# A helical minibinder against an Actinomycetota nucleotidyltransferase domain

The target was a nucleotidyltransferase domain-containing protein from Actinomycetota, and the sequence used may represent just one domain of it.

Target sequence: MAQASALDTTSLSELERRVVSRFAETVQDELGADLHGAWLYGSRARGEPRKEESDVDLLVITRAGTDHRQRLYRLLDDVAMAEGASPPFFSVHVHDETWLAQRGEIRSFYIAEVDRDKVVLAGEP

Starting binder, 84 residues: FPRLGLNEEQIDFLLVKMHQMVPYLGYSTSGFTDEQMKNALREAMNGADSFEEVARALKRLFSSFSDESIRRLAAHLVRQARKL

Folding the sequences together gives this model.
């Protein structure tokens, strides 16, 4: 989607970029209308130098109803392995729009970090 | 060292991370059930008052892993848990 230009400000390695891009494309394809957004956040989104064993942090927000957590955990693991990357260092959290709205209402520190830093990989901001 | 107070969905997430990190360290999870690993995670994340106690809880299950591997697993899981 907007991946080449959007990712230019990130500190993703080429391998990490392949994992993230393939994951985001597959999430969009499989979830379709159920997808609100898939976002990169954390140190990679901020463009910070990579540290040994630091994570690539992803958040997927889905429309309410279907629980996609286990499916997406496995998808990310499979994509990382398929690209020759190290699965432990890719993390995705999966929540629905209701959760997102609630976290905004209570001014969650986690959501503040995401909103500050996110790079949209698929779907909406 | 704060107790993290993780609920069962968060423990399930850490189980995924354990299944990823154990092979990365050169070991296998095939000799352990998911419930055994979740019990170790509950003890480690919700019961421990120090990093050393986290490592000890993990060592009780993964007694054949090297001390260095246990510490790396513990550090990884603590980092992951703090994001939850």
């Amino acid at each position: 989607m907007a991946q080449a230009s959007a990712l230019d400000t990130t500190s993703l390695s080429e391998l990490e970029r392949r994992v993230v891009s393939r994951f985001a494309e597959t999430v969009q394809d499989e979830l379709g209308a159920d997808l609100h957004g898939a976002w990169l956040y954390g140190s990679r989104a901020r463009g910070e130098p990579r540290k040994e064993e630091s994570d690539v942090d992803l958040l997927v927000i889905t429309r309410a109803g279907t629980d996609h957590r286990q499916r997406l955990y496995r998808l990310l693991d499979d994509v990382a392995m398929a690209e020759g990357a190290s699965p432990p260092f890719f993390s995705v959290h999966v929540h629905d729009e209701t959760w997102l709205a609630q976290r905004g209402e209570i001014r969650s520190f986690y959501i503040a970090e995401v909103d500050r830093d996110k790079v949209v990989l698929a779907g909406e901001p | 060292f704060p107790r993290l107070g993780l609920n069962e969905e968060q423990i399930d997430f850490l189980l995924v991370k354990m299944h990823q990190m154990v092979p990365y360290l050169g070991y296998s999870t095939s000799g352990f059930t998911d419930e055994q690993m979740k019990n170790a995670l509950r003890e480690a994340m919700n019961g421990a008052d120090s990093f050393e106690e986290v490592a000890r809880a993990l060592k009780r299950l993964f007694s054949s892993f090297s001390d260095e591997s246990i510490r790396r697993l513990a550090a990884h899981l603590v980092r992951q848990a703090r994001k939850l």

The site on the target combined a helical face running from R69 to M81, a largely nonpolar loop from S86 to F89, the strand from F90 to H93, and an acidic patch of E53, D55 and D57. The binder addressed it with helices 1 and 4. Each step was compared with the parent sequence, meaning the best design up to that point. All structures and shifts in binding described here were computed, and none was observed experimentally.

## Step 1: F13L

F13L was predicted to be deleterious. In helix 1 of the binder, F13 had rested against target Y73 and H93. Leucine touched R69 and Y73 but missed H93, and binder K17 lost its hydrogen bonds to target P88 and S91. New contacts from binder M21 and K83 did not compensate, suggesting that the flat ring helped seat the helix.

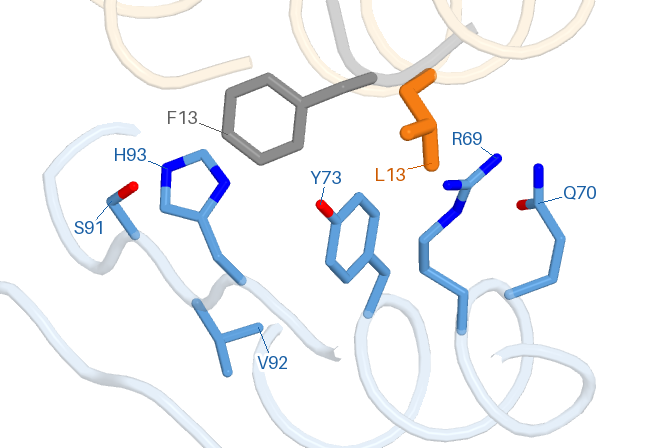
F13L near target R69, Y73 and H93, with the old side chain in gray, the new one in orange and target residues in blue. Dashes in these pictures mark polar contacts in a single prediction; some don't hold up in repeat predictions, and the text doesn't count them.

## Step 2: Y24M

Y24M ranked far lower than the parent sequence. Further along helix 1, the tyrosine had covered S86, P88 and F89 of the target loop. With methionine the binder could not be placed reliably. Aromatic rings stack well on proline, and a narrow, flexible chain was probably a poor substitute.

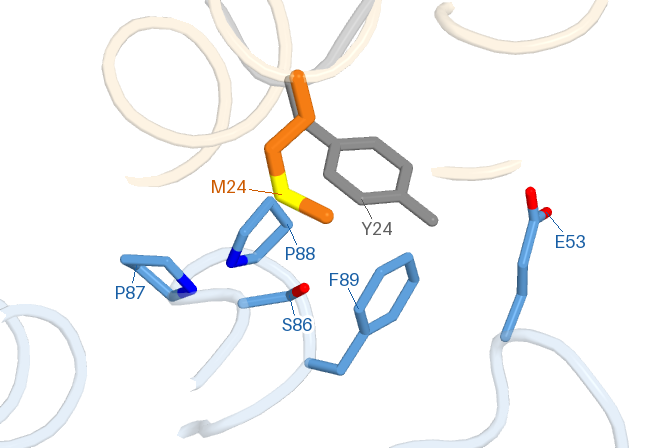
Y24M superimposed on the earlier design's pose, beside target S86, P88 and F89.

## Step 3: Q20E+K83E

The pair Q20E+K83E was predicted to be strongly deleterious. Binder Q20, in helix 1, had lain against target P88, while K83, in helix 4, had formed salt bridges with target D55 and D57. No dependable complex emerged. Repulsion between E83 and the aspartates was a plausible cause, although the two changes were not separated.

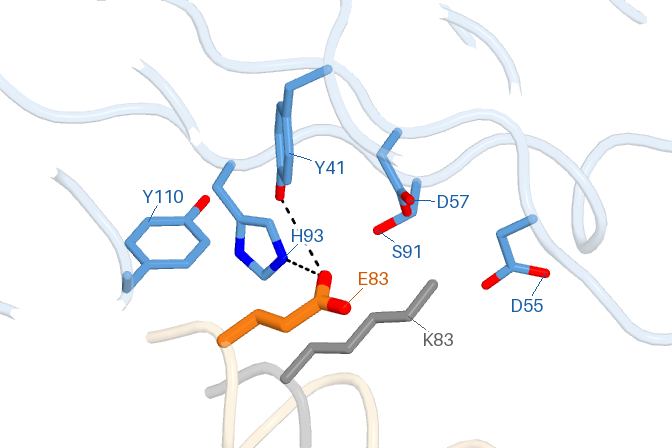
K83E with target D55, D57, S91 and H93.

## Step 4: R72A

For R72A the prediction was neutral. Alanine removed a salt bridge between binder helix 4 and target E53 and made no lasting contact of its own. Ion pairs exposed to water often contribute little, which may explain why this one was dispensable. The parent sequence was kept.

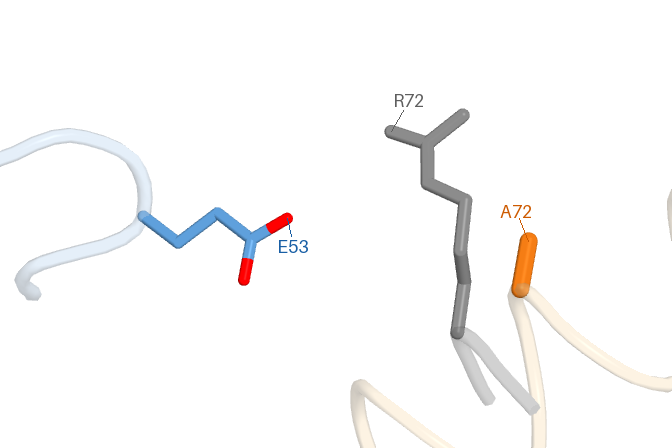
R72A and target E53.

## Step 5: E9R+K83L

E9R+K83L ranked much lower. Binder E9, in helix 1, had paired with target R69, and K83 with the target aspartates. The variant's binding mode was uncertain. Arginine would bring like charges together and leucine could form no salt bridge, so either change could have been responsible.

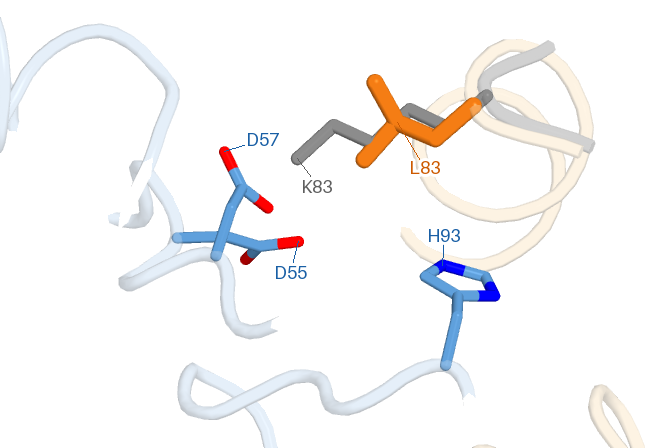
K83L overlaid on the earlier design's pose, near target D55, D57 and H93.

## Step 6: F13S

A strongly deleterious effect was predicted for F13S, and its position on the target was left unresolved. Serine is small and polar, and presumably could not fill the space that the binder's phenyl ring had occupied between target Y73 and H93.

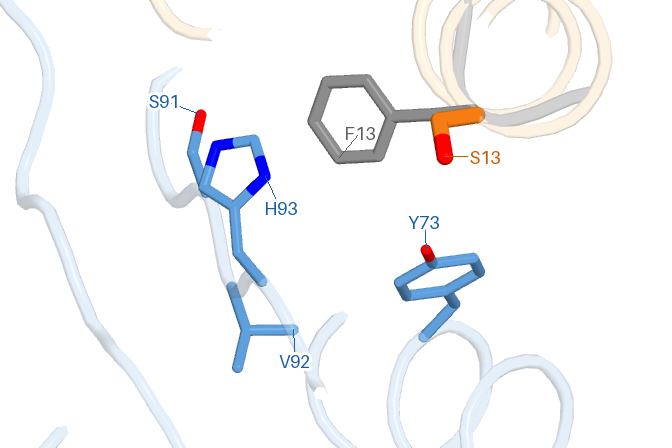
F13S placed on the earlier design's pose, with target Y73, S91, V92 and H93.

## Step 7: F13E+S63P

F13E+S63P ranked lower than the parent sequence, again without a trustworthy binding mode. Glutamate replaced the ring facing target Y73 and H93 with a charge, while proline entered a binder loop that had made no stable contact. The result agreed with a preference for phenylalanine at position 13, but the proline might also have contributed.

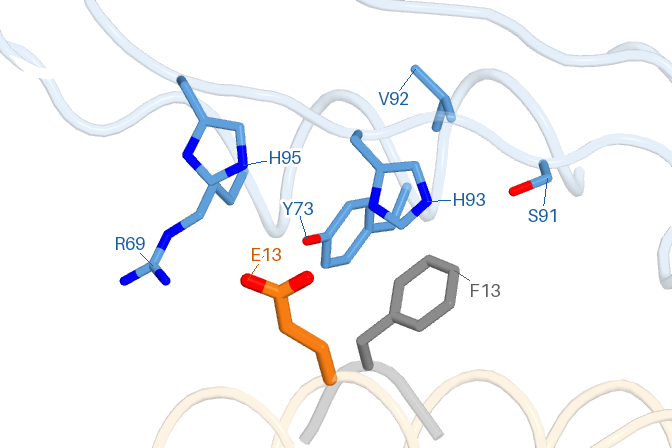
F13E among target R69, Y73, V92 and H93.

## Step 8: K83R

K83R was predicted to be highly deleterious. Binder K83 had bridged target D55 and D57, and although arginine preserved the charge, the variant found no well-defined placement. The broader guanidinium group may have been hard to accommodate in this parent sequence, but the contacts offered no firm explanation.

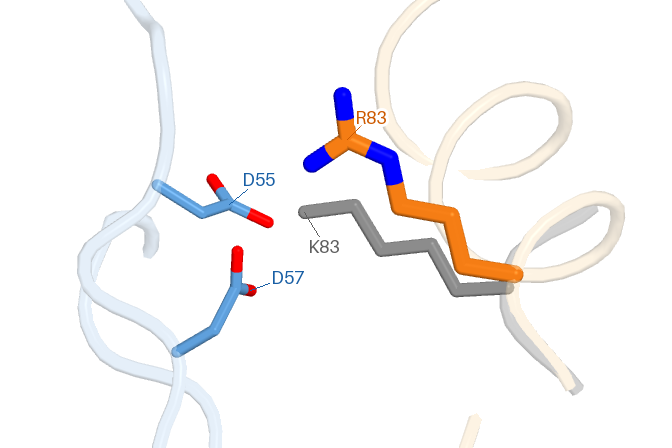
K83R laid over the earlier design's pose, facing target D55 and D57.

## Step 9: E9D+A57V

E9D+A57V was predicted to be beneficial and became the parent sequence. Binder D9 kept the packing and salt bridge that glutamate had made with target R69. Position 57, in binder helix 3, had no persistent contact with the target as either residue. A shorter acid might hold the ion pair more rigidly, or valine might alter the binder's own packing, but the contacts did not explain the gain.

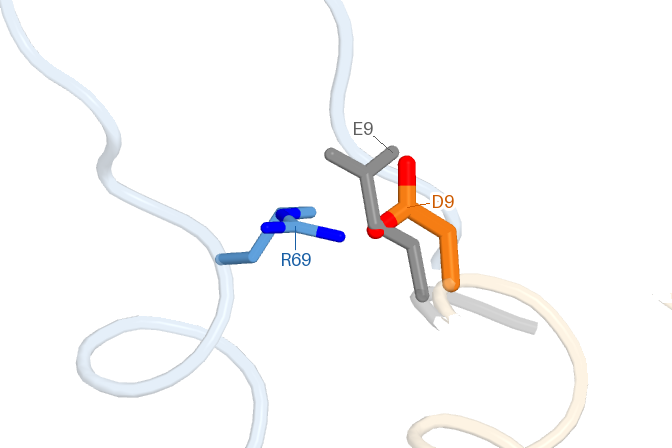
E9D beside target R69.

## Step 10: Q20V+K83F

Q20V+K83F ranked far below the new parent sequence. In that parent, binder Q20 hydrogen-bonded to target D77 and lay against P87 and P88, while K83 still paired with D55 and D57. Neither nonpolar replacement could supply these polar interactions, and no credible complex was obtained. The share of each change remained unknown.

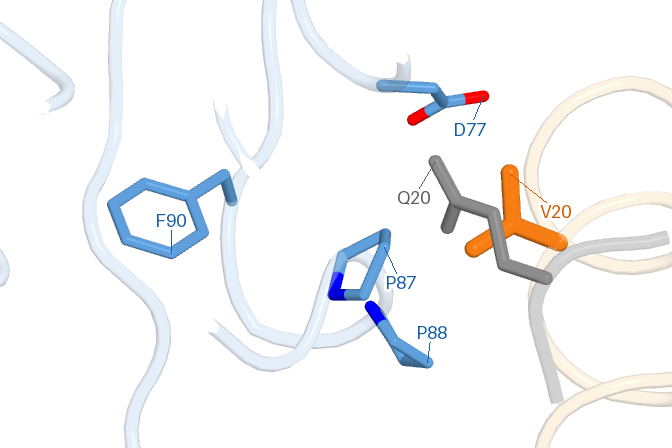
Q20V with target D77, P87, P88 and F90.

## Step 11: V16F

V16F was predicted to be strongly beneficial. From the middle of binder helix 1, valine had reached only target Y73, whereas phenylalanine extended across Y73, R74 and D77. Binder Q20 also gained a hydrogen bond to the backbone of target P87, though Y24 lost touch with S86. The ring probably covered helical surface that valine had left open, since even charged residues offer methylene groups for packing. The change was carried forward.

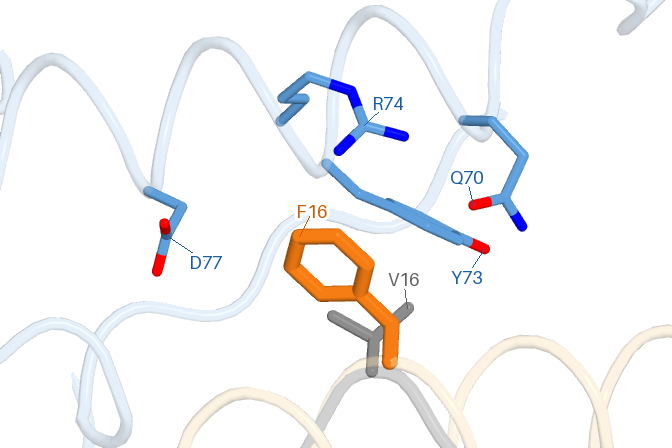
V16F against target Q70, Y73, R74 and D77.

## Step 12: L84Q

L84Q left the ranking essentially unchanged and was not retained. The binder's terminal leucine had only grazed target H93, and glutamine brushed H93, R103 and Y110 just as lightly. Such marginal contacts apparently counted for little.

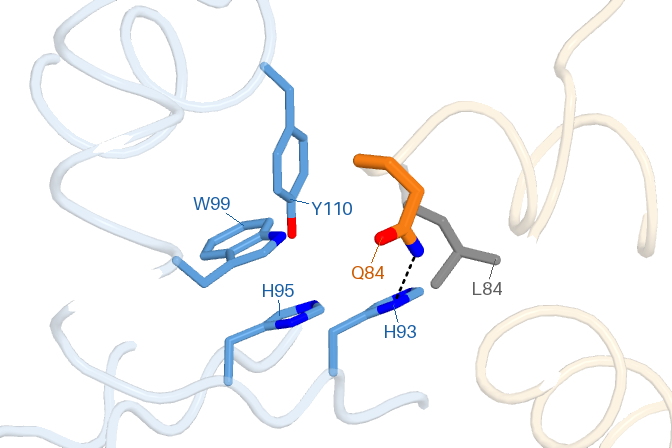
L84Q near target H93, H95, W99 and Y110, with the old binder superimposed on the new pose.

## Step 13: P23R

P23R ranked higher and entered the parent sequence. The proline in binder helix 1 had made no sustained contact, but arginine formed a salt bridge with target D77 and leaned on M81. Binder Y24 regained target S86, while H76 lost a hydrogen bond to the P88 backbone. Arginine's long nonpolar stem and charged tip seemed well matched to this patch, and removing a proline may also have favored the helix.

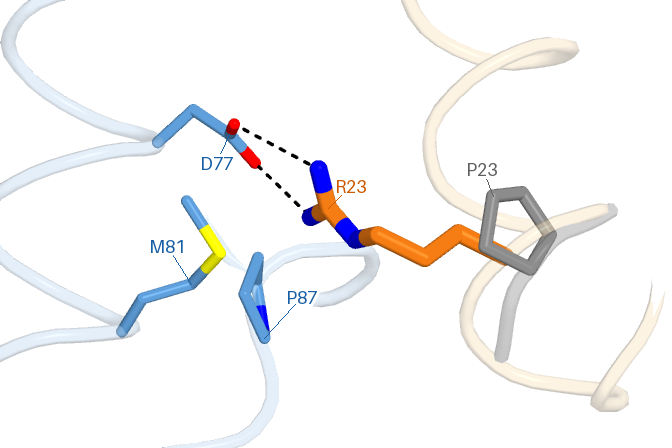
P23R with target D77, M81 and P87.

## Step 14: R79Y+K83R

Together, R79Y+K83R were predicted to be neutral. In helix 4, binder R79 had contacted target E53 and formed a salt bridge with D55. Tyrosine instead lay on D55 and hydrogen-bonded to its backbone. R83 preserved the salt bridges to D55 and D57, and binder H76 recovered its bond to target P88.

K83R alone had ranked far lower in step 8, so its effect evidently depended on context, whether the accompanying tyrosine or the changes adopted since. The pair was not carried forward.

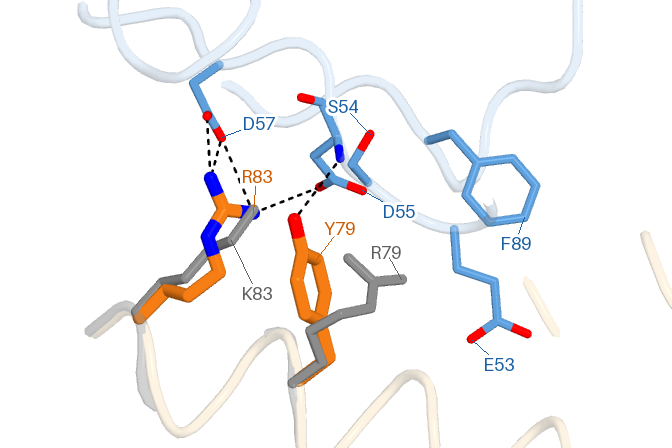
R79Y+K83R facing target E53, D55, D57 and F89.

## Step 15: H76F

H76F ranked level with the parent sequence, which stayed in place. In binder helix 4, histidine and phenylalanine both rested on target P88 and F89, suggesting that the polar atoms of the histidine ring were not needed here.

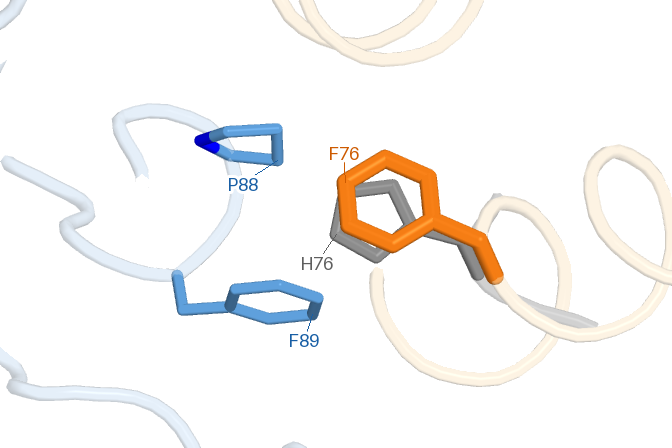
H76F beside target P88 and F89.

## Step 16: F16Y

The prediction for F16Y was deleterious. Tyrosine kept target Y73 but left R74 and D77, forming a hydrogen bond to the V92 backbone instead. Binder Q20 gained a bond to the target F90 backbone, but D9 lost R69 and F13 lost Y73. The hydroxyl appeared to draw the ring toward the strand, at the expense of contacts along the target helix.

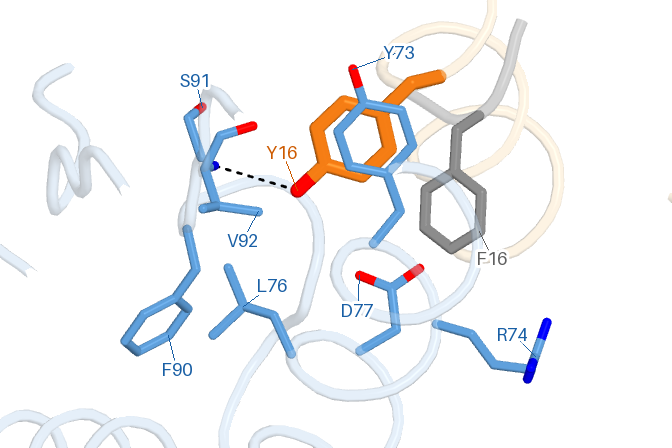
F16Y among target Y73, R74, D77 and V92.

## Step 17: H76L

H76L was predicted to be neutral and was not adopted. Leucine kept target F89 but gave up P88. Elsewhere, binder F13 reached target S91, R72 paired with E53, and R79 packed against D55. These adjustments may have offset the loss, and an aromatic ring seemed unnecessary at position 76.

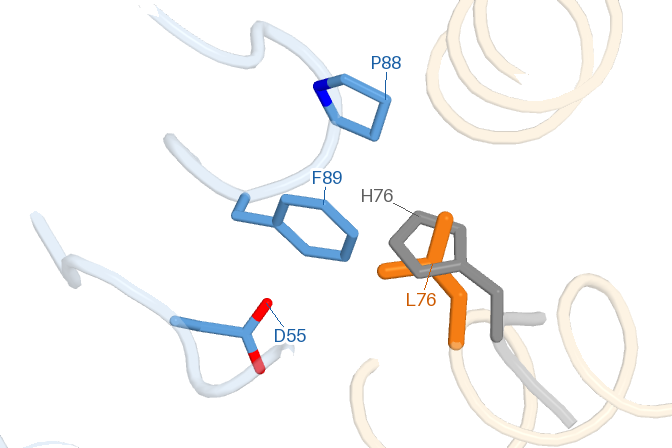
H76L near target D55, P88 and F89.

## Step 18: H76I

With H76I the ranking again held steady, and histidine was kept. Isoleucine touched both target P88 and F89, while binder F13, K17 and R72 added contacts with target S91, P88 and E53, respectively. A longer list of contacts did not translate into stronger predicted binding.

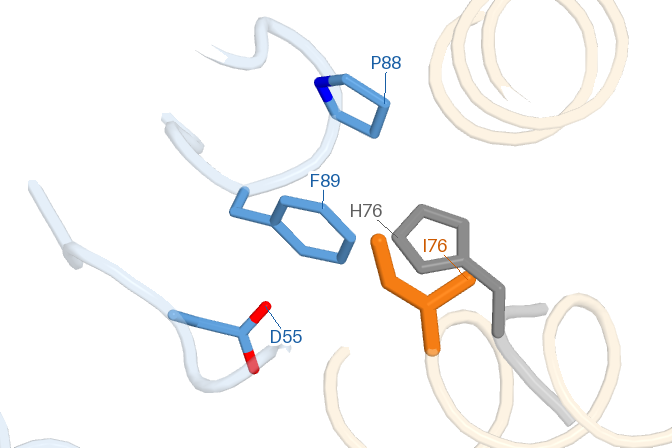
H76I with target D55, P88 and F89.

## Step 19: F16W

F16W ranked lower than the parent sequence. Tryptophan still covered target Y73, R74 and D77 and added a hydrogen bond to the Y73 backbone. Binder Q20, however, exchanged its hydrogen bond to target P87 for simple packing. The larger indole may have shifted the helix, although the contacts explained the decline only in part.

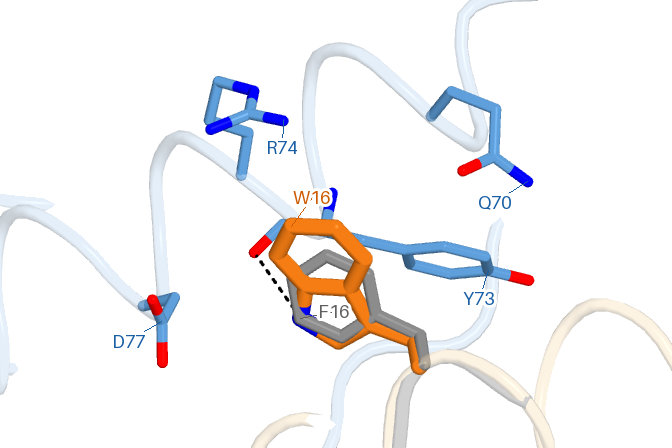
F16W against target Q70, Y73, R74 and D77.

## The resulting design

The best design carried E9D+V16F+P23R+A57V. It ranked far higher than the starting binder, and its interface was predicted with confidence.

Final sequence: FPRLGLNEDQIDFLLFKMHQMVRYLGYSTSGFTDEQMKNALREAMNGADSFEEVARVLKRLFSSFSDESIRRLAAHLVRQARKL

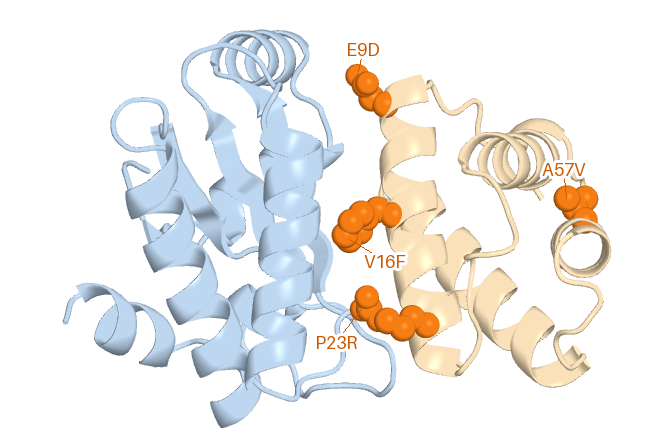
The whole final complex, with the target in pale blue, the binder in pale orange and the side chains that differ from the start as orange spheres.

## What the predictions favor at this site

The predictions favored a row of aromatic side chains on binder helix 1: F13 between target Y73 and H93, F16 across Y73, R74 and D77, and Y24 on the loop around P88. Leucine or serine at 13 and methionine at 24 ranked lower. Position 16 was selective even among rings, with phenylalanine ranking above tyrosine and tryptophan as well as valine.

Around this row, the favored design matched the target's polar groups. Binder R23 paired with target D77, an acid at position 9 faced R69, and K83 met D55 and D57. Replacing K83 with an acidic or nonpolar residue, reversing the charge at 9, or replacing Q20 looked best avoided, though these changes were tested only in pairs. Lysine was the safer choice at 83, where arginine was tolerated in only one context. Binder K17 and Q80 supplied hydrogen bonds and M21 packed on target P88, but none of them was varied.

Other positions were more permissive. Binder position 76 accepted aromatic or aliphatic side chains against the target loop, and the changes tried at 72 and 84 were predicted to be neutral. Overall, the predictions favored closely fitting rings flanked by complementary charges, and did not reward an added hydrogen bond that came with the loss of established contacts.